# Substitutions in a minibinder against a thiamine pyrophosphate enzyme domain

The target is a thiamine pyrophosphate enzyme TPP-binding domain-containing protein from the Terrabacteria group.

Target sequence: MTTNYTIKTLPDLEQVAPGRSGCDGCGAVMAARWISKITGQSTIMVNATGCMCVNYGYAGAPLHPYIHSLFENTGSILSGIDAGLRALGKRREVNLVGLAGDGGTVDIGFQSLSGAVERQHRFLYVCYDNEGYMNTGGQRSGATPYGSNTATTPVGSEQQGEGLSLLRRKNMVLVMAAHGIPYAATASIAYPLDFMNKVKKAIEIDGPTYLHVLAPCPTSWGFASEESVKIGKLAVETRFAPLYEVEQGKKIVLDRRRSKGTPIIEYLKAQKRFSHLLKPENQHRVDEIQSQIDESWRYLESLAQE

Starting binder sequence: GSYTVEVKFEIKDDTATIIVIESDSSSGRSNVITIIITYDKKKKTYKLKIILNGRDYREYEFR

A model of the two together, with the target as the first chain:
Amino acid sequence: MTTNYTIKTLPDLEQVAPGRSGCDGCGAVMAARWISKITGQSTIMVNATGCMCVNYGYAGAPLHPYIHSLFENTGSILSGIDAGLRALGKRREVNLVGLAGDGGTVDIGFQSLSGAVERQHRFLYVCYDNEGYMNTGGQRSGATPYGSNTATTPVGSEQQGEGLSLLRRKNMVLVMAAHGIPYAATASIAYPLDFMNKVKKAIEIDGPTYLHVLAPCPTSWGFASEESVKIGKLAVETRFAPLYEVEQGKKIVLDRRRSKGTPIIEYLKAQKRFSHLLKPENQHRVDEIQSQIDESWRYLESLAQE
Amino acid sequence: GSYTVEVKFEIKDDTATIIVIESDSSSGRSNVITIIITYDKKKKTYKLKIILNGRDYREYEFR
Repeated sequence: MTTNYTIKTLPDLEQVAPGRSGCDGCGAVMAARWISKITGQSTIMVNATGCMCVNYGYAGAPLHPYIHSLFENTGSILSGIDAGLRALGKRREVNLVGLAGDGGTVDIGFQSLSGAVERQHRFLYVCYDNEGYMNTGGQRSGATPYGSNTATTPVGSEQQGEGLSLLRRKNMVLVMAAHGIPYAATASIAYPLDFMNKVKKAIEIDGPTYLHVLAPCPTSWGFASEESVKIGKLAVETRFAPLYEVEQGKKIVLDRRRSKGTPIIEYLKAQKRFSHLLKPENQHRVDEIQSQIDESWRYLESLAQE
Repeated sequence: GSYTVEVKFEIKDDTATIIVIESDSSSGRSNVITIIITYDKKKKTYKLKIILNGRDYREYEFR
């Protein structure tokens, strides 16, 4: 049994050098800092191309080993390092972490991750989900919400129906759970103690583990950078991005307290990328989004029932 | 184009060498990333070295 951290028992030592580059208020950088704080100096981090390459690895910010990977090979590199450390008899002494954006996780890198999980390699894989390919201009990914305006799915676009698309976001936590992964969970930069305790739980498990972390992007989502925590809280409170854990591929632990059912309009109206939905002629789209959230929440509740 | 990844590793003494070979059949290009992890029993530290396409890229020492 692992003891959760409190604010007073969190590790004191920072594993990230001062002077990082990147956007102010970047949820991805906040997530990465907190991961390294928990995993400590005995960490090998494999980071896929994405926003974190720009913000974190380019500046050489981690004080522990950091390996830049391509989207496609993060899971393969993790598998190789796990196997190598096991062959040295040293696997339990080193935390092995994969870090990738939603594009490198849900789209291009999925096969590599799925293969690494199927082979039951020991690693923590963290997806910092900012709901698009933000490092290259905000293109749609498999994590991009229905109805959002992106560079590849502008409002009114007919391509793939993605501008006002009915395409549902890939639920990576449930996808990983279907692989029989020992631990998969969602997390948010808006609840850092919850997030850091999920990292702690995950690195203590001898097997593959997955965290899906919502990482609001002020620039691409269109909100003031100081509001990243507020936006992250709204995502949880509206049930748009609920907090839950899946243990042993089957047991769901759902945080009902934080997901109180705030109407989705409060989340949508706080972000420029949804501003077109606020026009009266688009009310039916808002209603569709609310209905999808309600349906998704009922599904999670049904999976979490005792 | 077809994109493939092959991972090989070799163990000798206190050193693990991980070789990642990426191939793109459409361009004929490949990249080789070599990760060398050595445990120093006297210092009780690890050394991790990254070689990219035959050239030294980065090196770490950590516990």

The 63-residue binder lays five strands across the site. Its centre covers the target's hydrophobic Ile44, Ile67, Ile77 and Ile81, flanked by target Glu72 and Asn73 at one end and Lys90 and Glu93 at the other.

Every structure and binding outcome here is computed, with nothing measured. Each trial modifies the parent, meaning the best design so far. Substituted residues belong to the binder, and the partners they touch belong to the target.

## Trial 1: V20P and R58I

Val20 rests on target Ile77, while Arg58 grazes Gly57. What happens with proline and isoleucine in their places?

Result: A large predicted loss. Pro20 touches Ser76 and Ile77, Ile58 has no lasting partner, and binder Glu22 loses its hydrogen bond to Asn73. Proline lacks a backbone NH and may distort the strand.

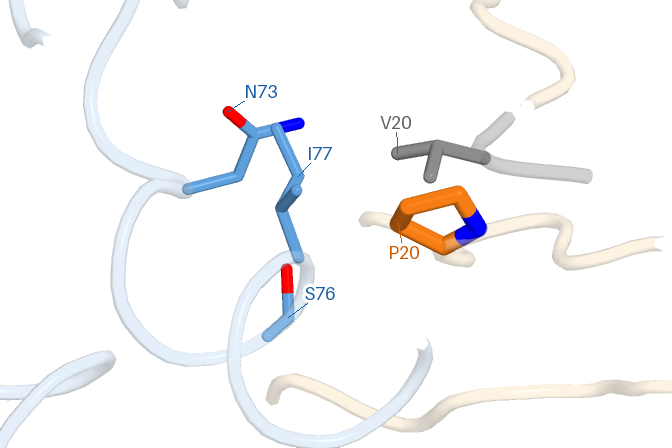
V20P beside target Asn73, Ser76 and Ile77, with the old side chain gray, the new one orange and target residues blue. Here and below, any dashes link polar atoms that lie close in one sampled model; some don't hold up in repeat predictions, and the text doesn't count them.

## Trial 2: Y3F, V5I and D13G

Tyr3 meets target Glu72, Val5 meets Asn73, and loop residue Asp13 brushes Leu88. How do two more hydrophobic residues and a glycine fare?

Result: The modelled interaction gets stronger, and this becomes the parent. Ile5 spans Glu72 and Asn73, binder Glu22 approaches Glu72, and Phe3 and Gly13 make only glancing contact. Isoleucine's extra carbon may improve packing, though its effect is not isolated.

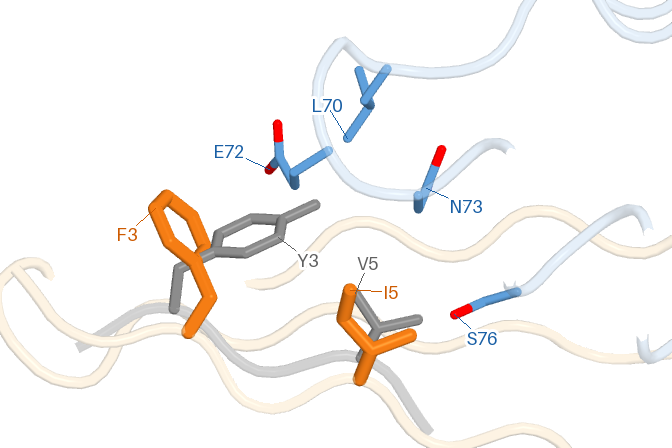
V5I and Y3F near target Leu70, Glu72, Asn73 and Ser76.

## Trial 3: E22D and Y46F

Glu22 lies against the target's similarly charged Glu72. Tyr46 touches Lys90 and Val94 and hydrogen-bonds to Glu93. What does trimming both do?

Result: A predicted gain, and both substitutions carry forward. Asp22 stays near Glu72 but adds Leu70 and a hydrogen bond to Asn73. Phe46 trades the Glu93 bond for packing. Either smaller side chain might fit more comfortably.

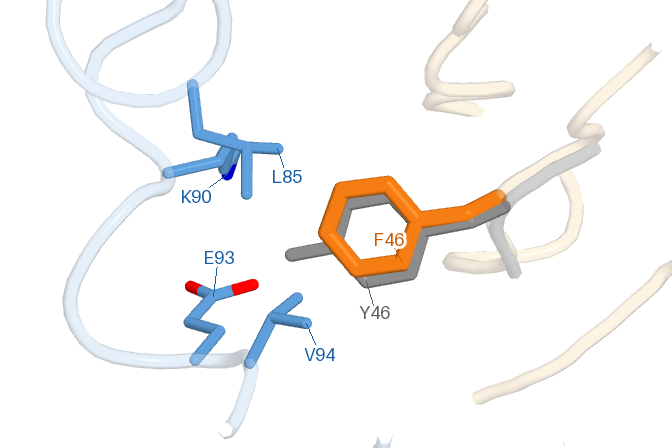
Y46F among target Leu85, Lys90, Glu93 and Val94.

## Trial 4: Y57N and R63M

Tyr57 has no consistent partner, and terminal Arg63 hydrogen-bonds through its backbone to target Ser42. Do these side chains matter?

Result: The prediction is essentially unchanged, and the parent stays. Asn57 remains unengaged and Met63 keeps the bond, presumably because it needs only the backbone.

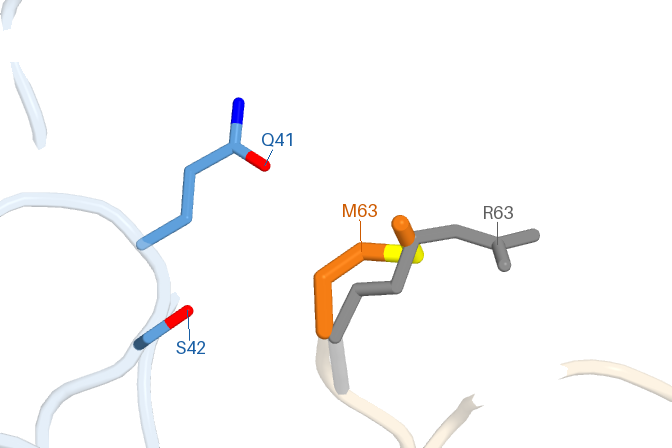
R63M beside target Gln41 and Ser42.

## Trial 5: I33M and Y39R

On strand 3, Ile33 contacts target Ile77 and Tyr39 leans on Lys90. How do two long, flexible replacements compare?

Result: The modelled interaction gets weaker. Met33 adds Ile67, and Arg39 forms a salt bridge with Glu93 but also sits beside positive Lys90. Repulsion or the missing ring may outweigh the new contacts.

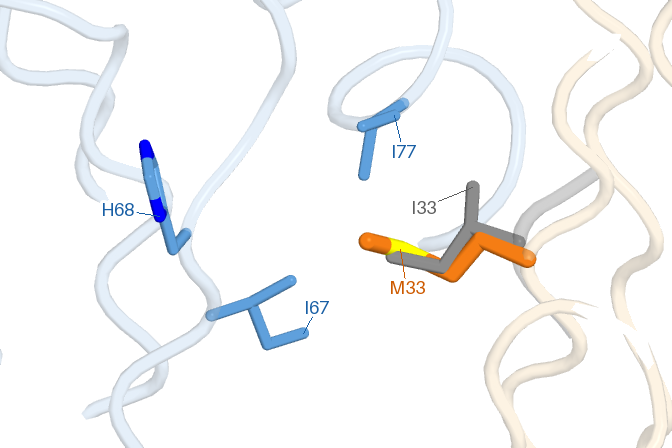
I33M near target Ile67, His68 and Ile77.

## Trial 6: N31T and L48W

Asn31 touches target Leu70, and Leu48, on strand 4, sits against Ile44 and Ile67. What follows from installing threonine and tryptophan?

Result: The predicted loss is large. Thr31 keeps Leu70 and Trp48 adds Pro65 and Ile81, but binder Ile18, Asp22 and Ile33 each lose a partner. The bulky indole probably props the sheet away from the target.

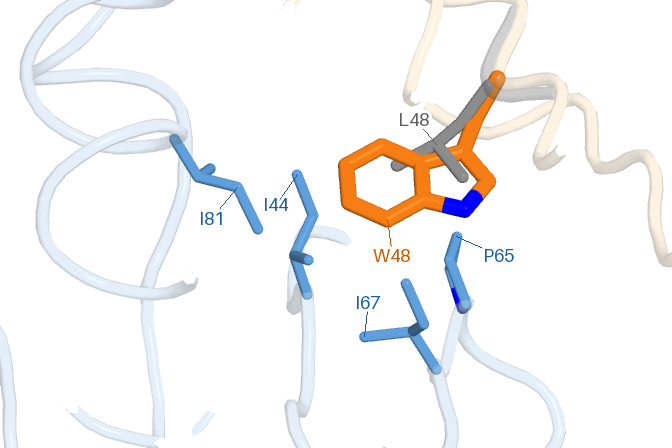
L48W among target Ile44, Pro65, Ile67 and Ile81.

## Trial 7: D22Y, Y39F and F62Y

Asp22 hydrogen-bonds to target Asn73, Tyr39 meets Lys90, and Phe62 nestles among Ile44, Pro65 and Val94. What if one position gains a ring, one loses a hydroxyl and one gains a hydroxyl?

Result: The modelled interaction becomes much weaker. Tyr22 bonds to Glu72 instead, Phe39 retains Lys90, and Tyr62 exchanges Val94 for Ser42. A hydroxyl may suit that hydrophobic patch poorly, but any of the three could be responsible.

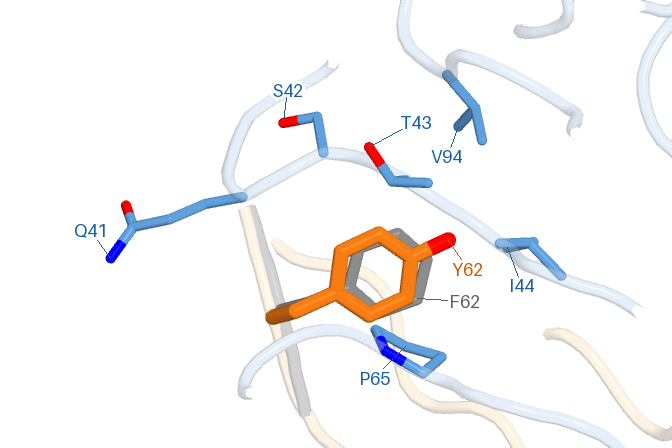
F62Y near target Ser42, Ile44, Pro65 and Val94.

## Trial 8: I33Y and Y39K

The parent still has Ile33 on target Ile77 and Tyr39 on Lys90. What do tyrosine and lysine bring?

Result: They bring a predicted loss. Tyr33 adds Ser69 and bonds to the Leu70 backbone, while binder Leu48 leaves Ile67. Lys39 still touches Lys90. As in trial 5, removing Tyr39 is a plausible cause.

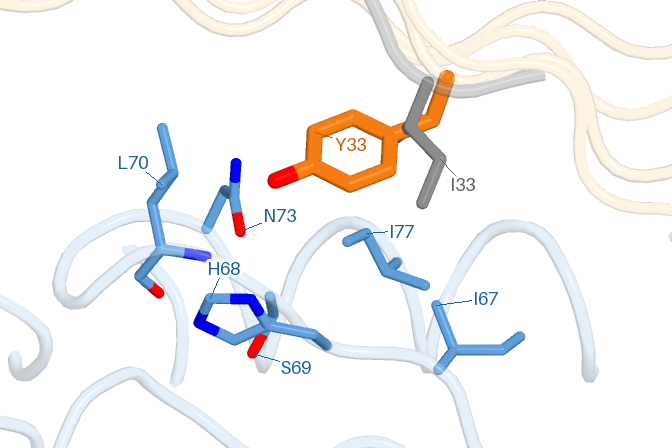
I33Y beside target Ser69, Leu70 and Ile77.

## Trial 9: F3Y and D22S

In the parent, Phe3 contacts target Glu72 and Ile108, and Asp22 contacts Leu70, Glu72 and Asn73. What does a hydroxyl-bearing residue at each position do?

Result: Little changes in the prediction, so the parent stands. Tyr3 keeps both partners, while Ser22 retains only the Asn73 hydrogen bond. Relief of charge repulsion may offset the lost packing.

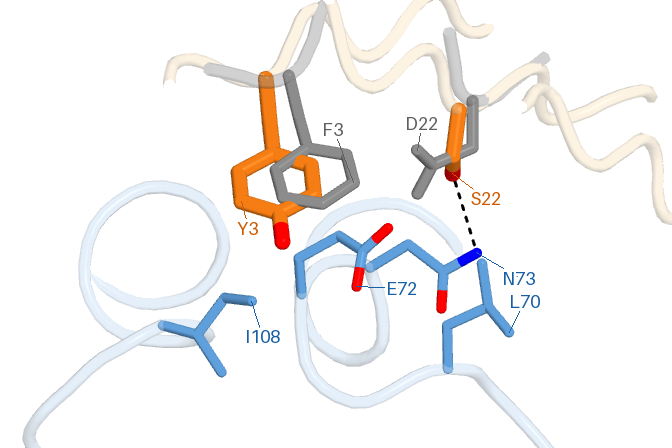
D22S and F3Y with target Leu70, Glu72, Asn73 and Ile108.

## Trial 10: T15E and I33W

Thr15 skims target Leu88, and Ile33 rests on Ile77. How are an acid and a large ring received?

Result: The modelled interaction holds level, and neither is kept. Glu15 remains marginal. Trp33 adds Ser69, Leu70, Asn73 and a bond to the His68 backbone, but binder Asp22 loses Leu70 and binder Leu48 loses Ile67. These changes may cancel. Such tolerance at 33 points further toward position 39 in trials 5 and 8.

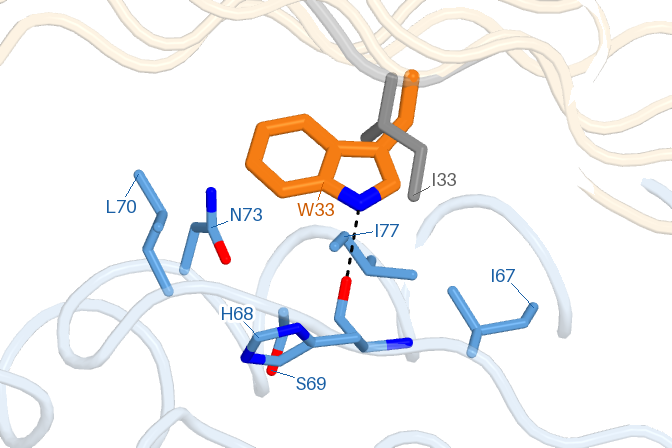
I33W near target His68, Ser69, Leu70, Asn73 and Ile77.

## Trial 11: Y39H and F46E

Tyr39 and Phe46 both touch target Lys90, and Phe46 also covers Glu93 and Val94. What happens with histidine and glutamate here?

Result: A large predicted loss, with no reliable placement of the binder. Contacts therefore cannot explain it, though Glu46 would remove a hydrophobic ring and might repel Glu93.

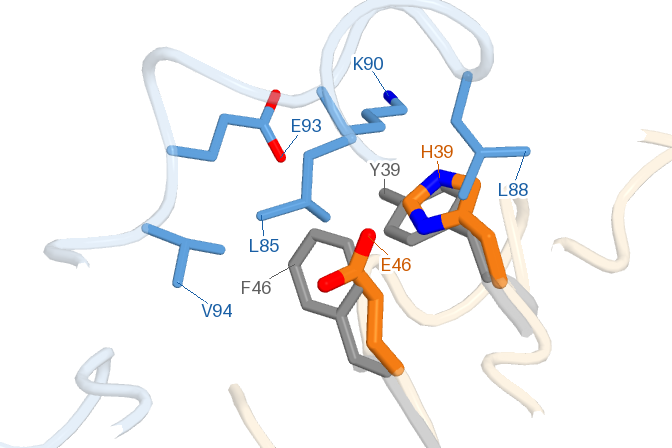
F46E and Y39H laid onto the parent's pose, near target Lys90, Glu93 and Val94.

## Trial 12: F3Y, T45S and Y57D

Phe3 meets target Glu72 and Ile108, whereas Thr45 and Tyr57 lack stable partners. Does changing all three shift the balance?

Result: No appreciable predicted change, and the parent remains. Tyr3 touches only Glu72. Ser45 and Asp57 stay off the interface, which likely limits their influence.

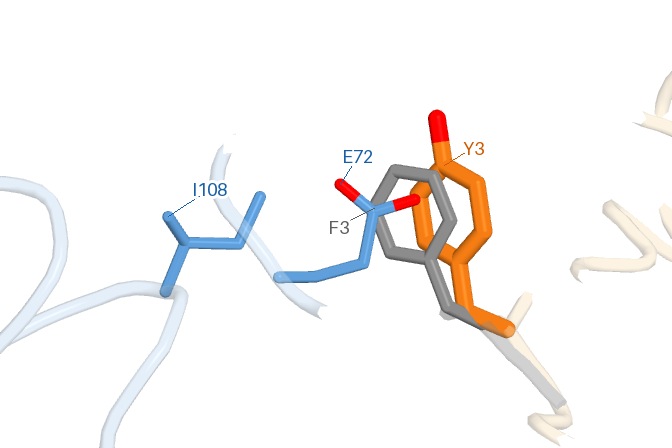
F3Y beside target Glu72 and Ile108.

## Trial 13: F9M and Y60K

Phe9 sits on target Ala83. Tyr60 lies along His64, Pro65 and Tyr66, bonding to the Tyr66 backbone. What comes of replacing both rings with flexible chains?

Result: Modelled strength stays about even, leaving the parent in place. Met9 adds Gly84 and Ala87, Lys60 bonds to the Leu63 backbone, and binder Arg58 takes over the Tyr66 bond, perhaps compensating.

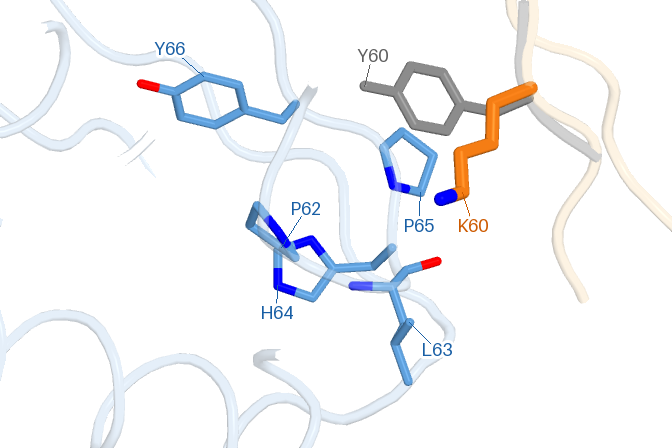
Y60K along target Leu63, His64, Pro65 and Tyr66.

## Trial 14: F3Y, D22L and R63Q

Phe3 and Asp22 both touch target Glu72, Asp22 bonds to Asn73, and Arg63 bonds to Ser42. What if position 22 turns nonpolar while both ends change?

Result: The prediction is again about level, and nothing carries forward. Tyr3 and Leu22 touch Glu72, and Gln63 keeps the backbone bond. The Asn73 hydrogen bond disappears, suggesting it is dispensable.

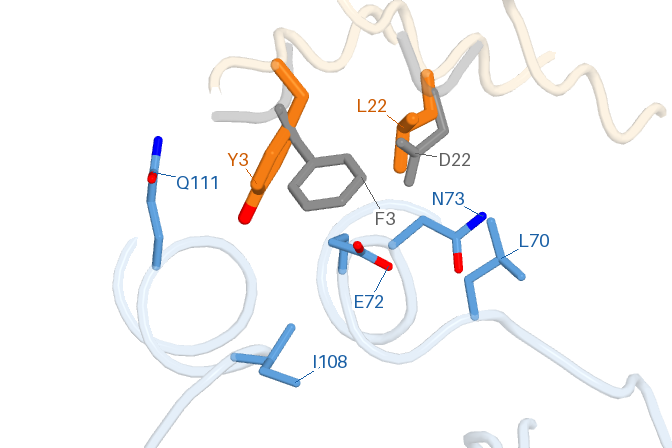
D22L and F3Y near target Leu70, Glu72, Asn73 and Ile108.

## Trial 15: I35Y and Y60L

Central Ile35 bridges target Ile67 and Ile81, and Tyr60 covers His64 through Tyr66. How does enlarging one and shrinking the other play out?

Result: The modelled interaction gets far weaker. Tyr35 shifts from Ile81 to Ile77, Leu60 keeps only Pro65, and binder Ile18, Ile33 and Leu48 lose hydrophobic contacts. Since trial 13 tolerates losing Tyr60, crowding at 35 seems the likelier cause.

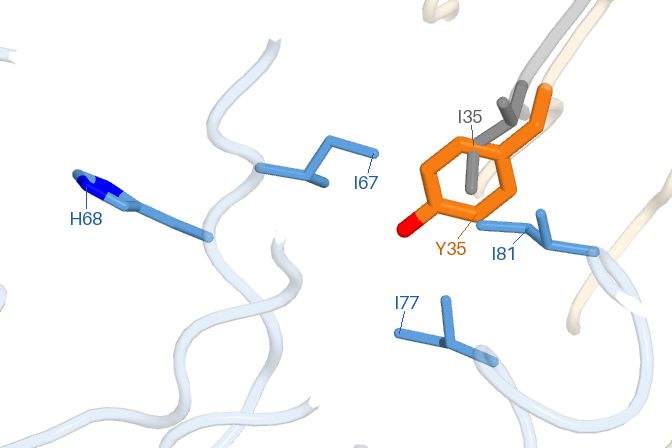
I35Y among target Ile67, His68, Ile77 and Ile81.

## Trial 16: F9L and L52R

Phe9 rests on target Ala83, while Leu52, on strand 4, makes no sustained contact. What do leucine and arginine do in their places?

Result: A predicted gain makes this the parent. Leu9 touches Ala83 and Gly84, and Arg52 lies against His68 and hydrogen-bonds to its backbone. Arginine's reach may extend the interface without crowding it, although Leu9 could also contribute.

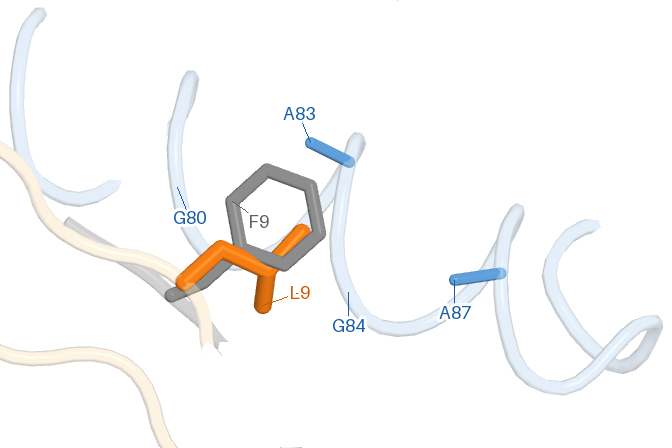
F9L beside target Gly80, Ala83, Gly84 and Ala87.

## What this target wants from a binder

The best design comes from trial 16 and carries Y3F, V5I, F9L, D13G, E22D, Y46F and L52R. It shows a large predicted gain over the start, with a confidently modelled interface.

Final sequence: GSFTIEVKLEIKGDTATIIVIDSDSSSGRSNVITIIITYDKKKKTFKLKIIRNGRDYREYEFR

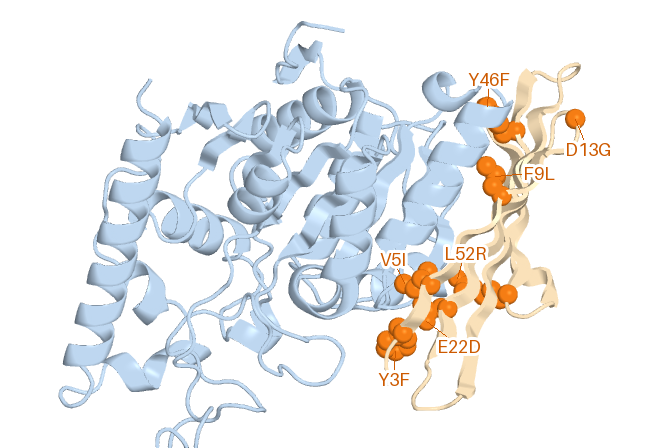
The final complex, with the target pale blue, the binder pale orange and side chains that differ from the start as orange spheres.

The predictions favor a centre of medium-sized aliphatic residues: binder Ile18, Val20, Ile35, Leu48 and Ile50 over the target's isoleucines. Around it, they favor keeping binder Tyr39, Phe46 and Phe62 as rings near target Lys90 and Val94. Gains accompany isoleucine at 5, leucine at 9 and an arginine at 52 that reaches target His68. Binder positions 3, 57 and 63 appear tolerant, and 22 accepts aspartate, serine or leucine.

The predictions disfavor large aromatics at 35 or 48, proline at 20, glutamate at 46, tyrosine at 22 or 62, and replacing Tyr39. Each of these lessons is inferred from substitutions made in combination. Overall, added contacts seem to help only when the existing hydrophobic packing largely survives.